# Nanobody replacements against a VOC domain protein

A helical glutamate gives this site a distinctive feature: it meets the binder through both a salt bridge and packing against aromatic rings. The target is a VOC domain-containing protein from Pseudoalteromonadaceae, and the binder is a nanobody, numbered sequentially rather than by an antibody scheme. All structures and changes in binding described here are predicted, not measured.

Target sequence: MRYLKTIIYVDNVEEVLDFYYQAFGLSAVEFTESADYGELNTGQVTLGFASHPYAQAQFKQSYIRSQPKQPALGFELTMLCNNVSESYDKAVAAGAEPLMPPCSKNEHTQAYVRAIDGTLVALVS

Starting nanobody: DVQLVESGGGSVQAGGSLRLSCAASGRLFSNPVMAWFRQAPGKEREFVVAINLKIGITSYADSVKGRFTISVDNAKDTVYLQMNSLKPEDTAVYYCAAGKYMFDSEKRYDYWGLGTQVTVSS

The two are predicted to dock like this:
Amino acid sequence: MRYLKTIIYVDNVEEVLDFYYQAFGLSAVEFTESADYGELNTGQVTLGFASHPYAQAQFKQSYIRSQPKQPALGFELTMLCNNVSESYDKAVAAGAEPLMPPCSKNEHTQAYVRAIDGTLVALVS
Amino acid sequence: DVQLVESGGGSVQAGGSLRLSCAASGRLFSNPVMAWFRQAPGKEREFVVAINLKIGITSYADSVKGRFTISVDNAKDTVYLQMNSLKPEDTAVYYCAAGKYMFDSEKRYDYWGLGTQVTVSS
């Protein structure tokens, strides 16, 4: 058994991939022409995004959709940054919701934002 | 419809500079991302740089970081590509593109210019 990828189901895959590129510099390495599925180059485990119709075509059970105006789902993405303050500002400019501004403690800096799909994202150095 | 016209291409010696322009007309506010791609003979079209005209975010390919700078005149919907420290490897046809979202893949851009040739001699 090998862990291959994580997929986040979102309302608009193209919009979310655009956000992750502008916010965090993560470009798409796989992206269907219909824009219903795409994958980001994270340098580590693959992170993918799929539309709700794409997901429902694979399985019939309902699930709670991640939404920026609803409570976050119980997981986070953690991004290693060269400069947390700069990365935080860039993410907010790209459309992220600020949650916890950059805070430095013992040479460790961290911040939190919500991606436009509602996912919790930690920015750490 | 968005129409894109590139200009400023030409020949230059290695180490030299050129400035490309891309004039956009039409409904650019619906397509706030402008990008430059380039294609060398016998190679695939590759990403150079993009800018989101609405929010000012830029993204550069690693091969051009520190040498190329994108800038914009929003009043005229024109972007400029200042290319410094040019190398023979920068020889290509440079294409301006526009789209709704920022990607480093040409497949995601809806509007394209006809291209302008840049030749860098050793």

The nanobody's CDR3 loop covers the target helix from E14 to Q22 and reaches target S27 and F31. Its CDR2 loop meets target Y21 and Q22 and a second helix bearing K90, A93 and A94. Each round makes one or more replacements in the baseline, the best nanobody so far, and is compared with it.

## The acidic helix and the neighbouring alanine patch

Round 1, R108S, is worth a look because it greatly impairs predicted binding. In the baseline, R108 of CDR3 forms the salt bridge with target E14 and lies against target F31. Serine has neither the charge nor the reach for that role, a likely reason why the variant has no reliable bound position.

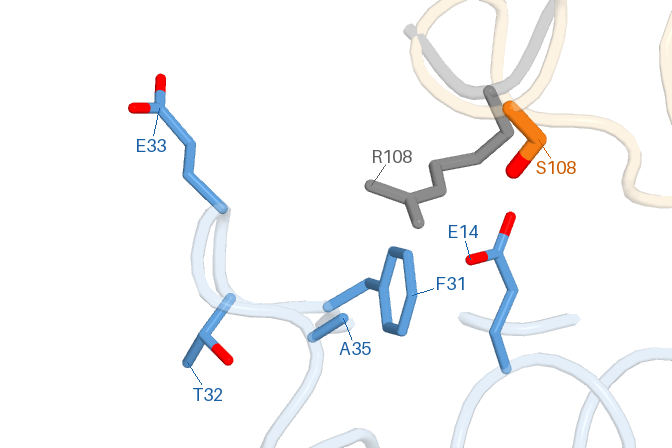
R108S near target E14 and F31, with the old side chain in gray, the new one in orange and target residues in blue. In every panel, a dashed line is a polar contact in that particular model; the text counts only contacts that most of the models share.

With I57L in round 2, the nanobody is predicted to grip the target far less well. I57 of CDR2 nestles against target Q22, K90, A93 and A94. Leucine is the same size but branches farther from the backbone, so shape may matter here, although its own contacts are uncertain.

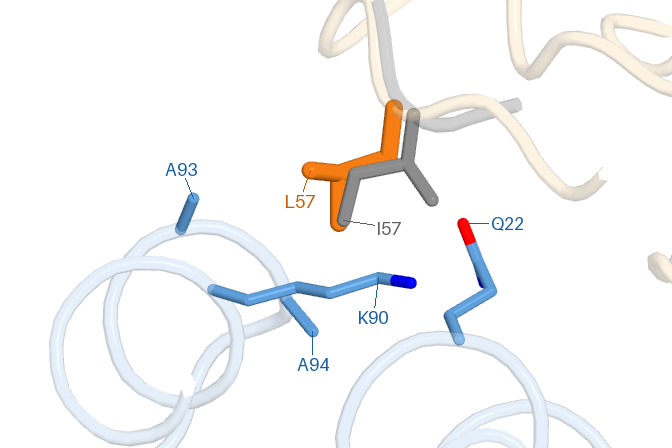
I57L beside target Q22, K90, A93 and A94.

The M102K variant of round 3 is modelled as a far worse binder than the baseline. M102 of CDR3 hydrogen-bonds through its backbone to target D18 and rests on target Y21 and Q22. The variant cannot be placed with confidence. Partly burying a charge may cost more than the nearby acidic residues repay.

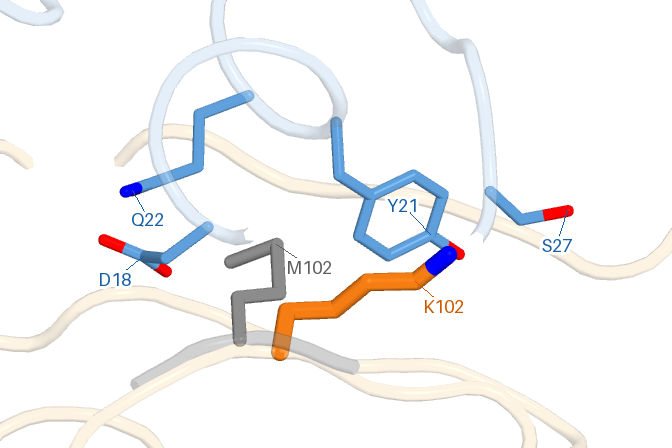
M102K laid onto the earlier design's pose, with target D18, Y21 and Q22.

In round 4, I55Y+M102F appears to compromise predicted binding severely. I55 of CDR2 only grazes target Q22, A93 and A94, whereas binder M102 sits against the acidic helix. Either new ring could crowd the interface, but no dependable complex emerges and the two effects cannot be separated.

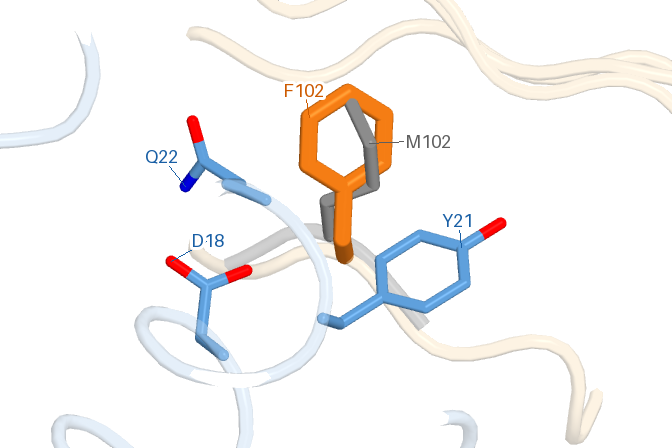
M102F beside target D18, Y21 and Q22.

Round 5, Y101R, merits attention because it sharply weakens computed binding. Y101 of CDR3 lies across target E14, E15 and D18. Arginine would seem to complement these acids, yet it yields no settled pose, suggesting that the ring supplies packing that positive charge cannot replace.

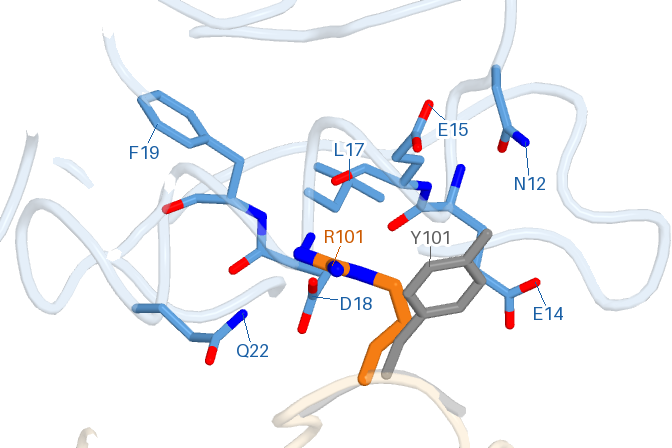
Y101R laid onto the earlier design's pose, with target E14, E15 and D18.

With N52D+Y101F in round 6, the expected grip is much weaker. N52 of CDR2 hydrogen-bonds to target Q22, and aspartate trades its donor group for a negative charge near an acidic surface. Phenylalanine keeps the ring at binder position 101 but drops the hydroxyl. Either change could be responsible, and the new contacts are unresolved.

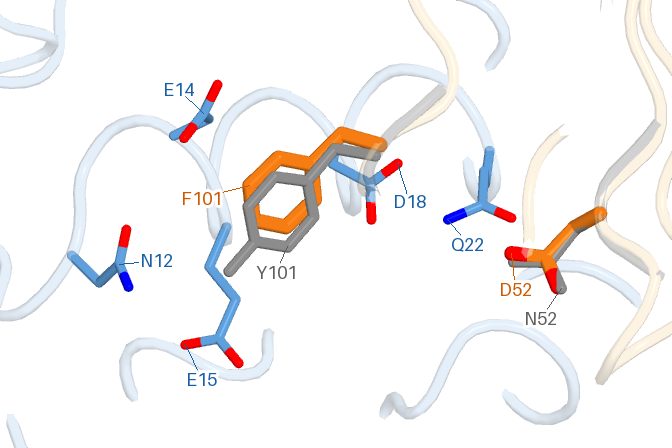
N52D+Y101F laid onto the earlier design's pose, with target E14, E15, D18 and Q22.

The I55V+F103W variant of round 7 is predicted to be a worse binder than the baseline. F103 of CDR3 fits among target E14, L17, D18 and F31, where tryptophan may be too bulky. Valine also shortens the peripheral binder residue 55, and without a trustworthy pose neither replacement can be singled out.

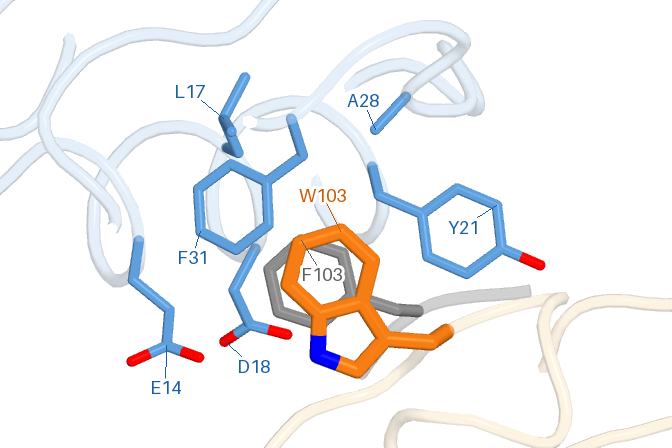
F103W among target E14, L17, D18 and F31.

In round 8, R108D appears to undermine modelled binding badly. A short acidic side chain replaces the partner of target E14 and F31. Loss of the salt bridge, perhaps compounded by repulsion, is a plausible cause, though the variant's placement is uncertain.

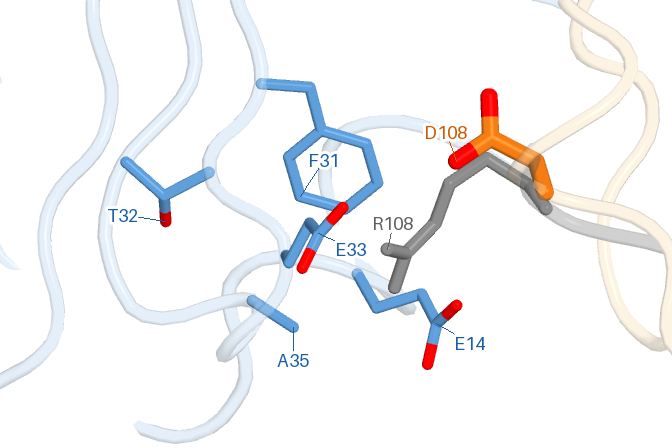
R108D laid onto the earlier design's pose, with target E14 and F31.

Round 9, I57Y, is of interest because it greatly reduces predicted binding. Isoleucine presents a compact nonpolar surface to target A93 and A94. The longer, rigid tyrosine may not fit that space, and no clear binding arrangement is found.

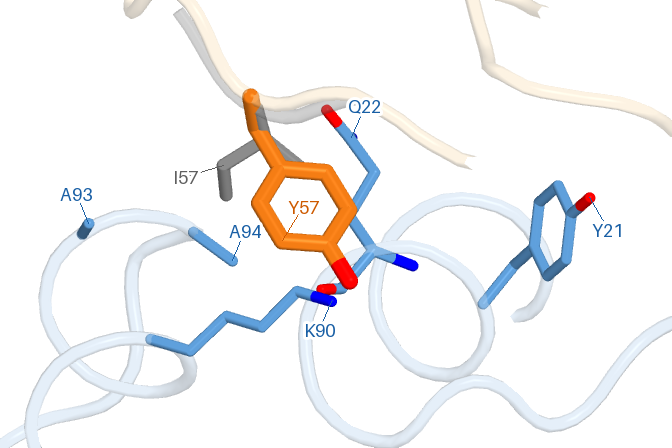
I57Y laid onto the earlier design's pose, with target Q22, K90, A93 and A94.

With F103L+R108F in round 10, the modelled hold on the target is far poorer. Both original residues touch target E14 and F31, while the contacts of their successors are undetermined. The pair stays rich in nonpolar surface but gives up the ring at 103 and the charge at 108, either of which could matter.

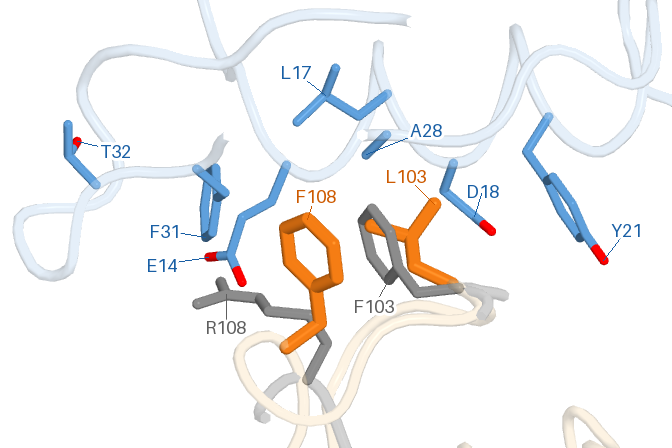
F103L+R108F near target E14, L17, D18 and F31.

The I57V variant of round 11 is computed to bind far worse than the baseline. Valine keeps isoleucine's branching but has one carbon fewer to offer target Q22 and the alanine patch, and it gives no reliable pose. Together with leucine and tyrosine, it suggests that this position is sensitive to both size and shape.

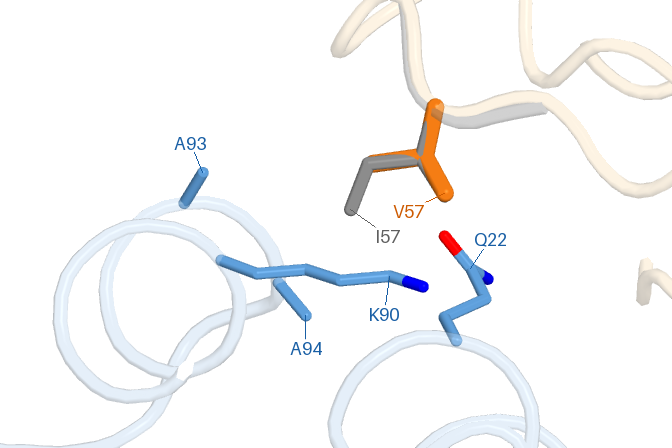
I57V beside target Q22, K90, A93 and A94.

In round 12, R108E appears to damage predicted binding heavily. Glutamate reaches farther than aspartate but still offers a like charge to target E14, and the complex is again poorly defined. The serine, aspartate and glutamate results all fit a need for arginine's salt bridge, its packing on target F31, or both. The starting design remains the baseline.

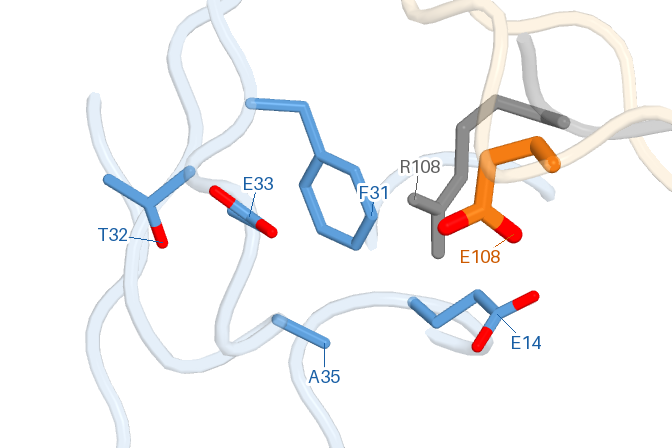
R108E near target E14 and F31.

## The backbone at the helix end

Round 13, S59Y, is worth a look because it greatly improves predicted binding. S59 of CDR2 hydrogen-bonds to and touches target Y21. Tyrosine extends along target Y21, Q22 and G25, packing against them and hydrogen-bonding to their backbone, while binder D104 gains contact with target Y21. Helix ends often expose unpaired carbonyls, and the ring probably carries its hydroxyl within reach of these. S59Y joins the baseline.

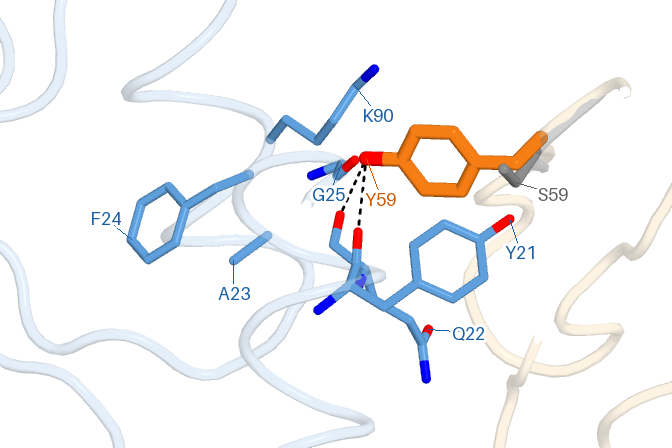
S59Y beside target Y21, Q22 and G25.

## Loop positions outside the contact surface

With P32A+T58A in round 14, the nanobody is predicted to grip the target better. Neither position 32 in CDR1 nor 58 in CDR2 touches the target consistently, before or after, so contacts do not explain the gain. A change in loop shape or flexibility is possible. Both replacements are carried forward, their separate contributions unknown.

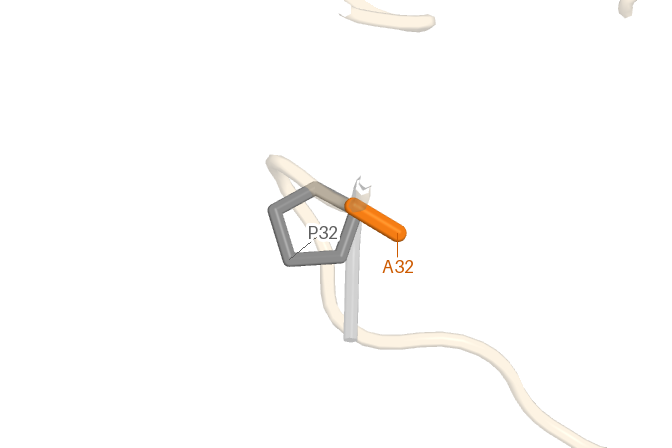
P32A, with no target residue close enough to be drawn.

## Both ends of the acidic helix

The Y59N+R108A variant of round 15 is modelled as a far worse binder than the baseline. Asparagine keeps packing and a backbone hydrogen bond at target Y21 and adds a hydrogen bond to target K90, but loses target Q22 and G25. Alanine gives up target E14 and F31. Elsewhere, binder I57 picks up target A93, and binder D104 leaves target Y21. Losses at either replaced position could explain the decline.

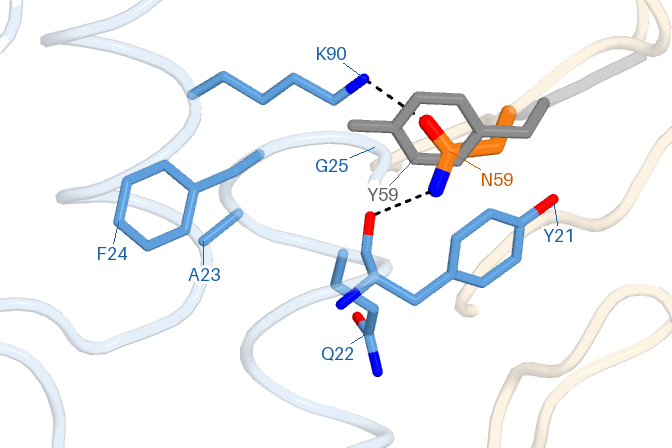
Y59N near target Y21, Q22, G25 and K90.

In round 16, I55L+Y101M appears to compromise computed binding severely. Leucine alters a marginal contact, while flexible methionine replaces the ring lying on target E14, E15 and D18. A need for that ring would agree with round 5, but the replacements are paired and the resulting pose is unreliable.

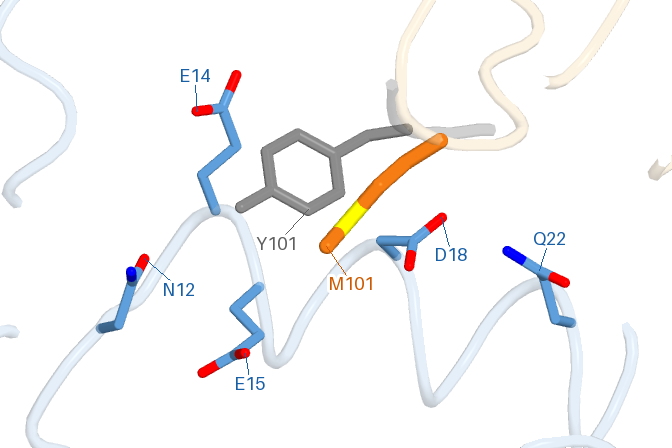
Y101M laid onto the earlier design's pose, with target E14, E15 and D18.

Round 17, V33I+Y59F, merits attention because it sharply lowers predicted binding. Residue 33 of CDR1 only brushes target Q22 in either form. Phenylalanine still lies against target Y21, Q22 and G25, but the hydrogen bonds to their backbone vanish, as does the contact of binder D104 with target Y21. The missing hydroxyl is a plausible cause, although V33I may also contribute.

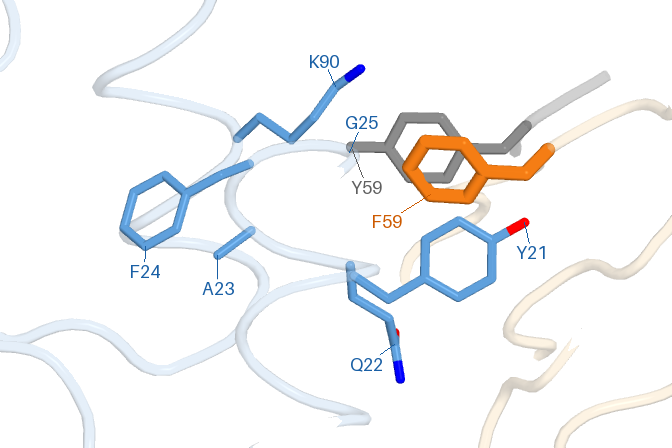
Y59F beside target Y21, Q22 and G25.

## The whole interface

The best design carries P32A+T58A+S59Y. It is predicted to bind far better than the starting nanobody, and its interface is modelled with confidence.

Final nanobody: DVQLVESGGGSVQAGGSLRLSCAASGRLFSNAVMAWFRQAPGKEREFVVAINLKIGIAYYADSVKGRFTISVDNAKDTVYLQMNSLKPEDTAVYYCAAGKYMFDSEKRYDYWGLGTQVTVSS

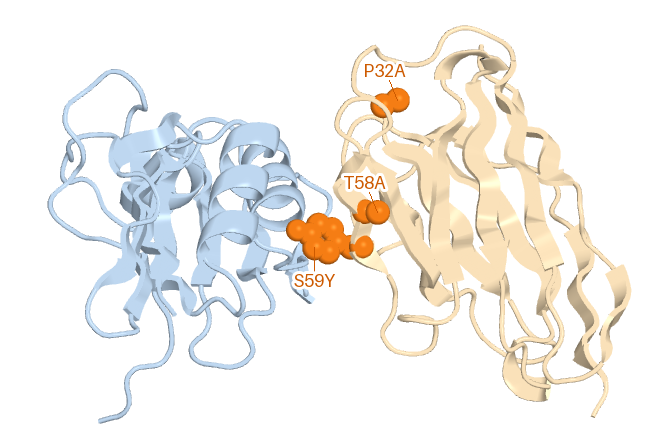
The final complex, with the target in pale blue, the binder in pale orange and side chains that differ from the start as orange spheres.

In CDR2, the predictions favor tyrosine at binder position 59, with a ring to cover target Y21, Q22 and G25 and a hydroxyl to reach their backbone. They favor isoleucine specifically at 57, against target Q22, K90 and A94. N52 retains its hydrogen bond to target Q22, though it is never varied alone. Away from the contact surface, alanines at binder positions 32 and 58 are favored as a pair.

In CDR3, the predictions favor arginine at 108 for target E14 and F31, tyrosine at 101 across the acidic helix, and uncharged methionine at 102 against target Y21 and Q22. Binder F103, finally seated among target E14, L17, A28 and F31, is supported only by paired replacements, and binder D104, hydrogen-bonded to target S27, is untested. The changes to avoid, on these predictions, are shortening or reversing the charged side chain at 108, reshaping 57, giving up the hydrogen bonds at 59, and adding positive charge at 101 or 102 merely because the target surface is acidic.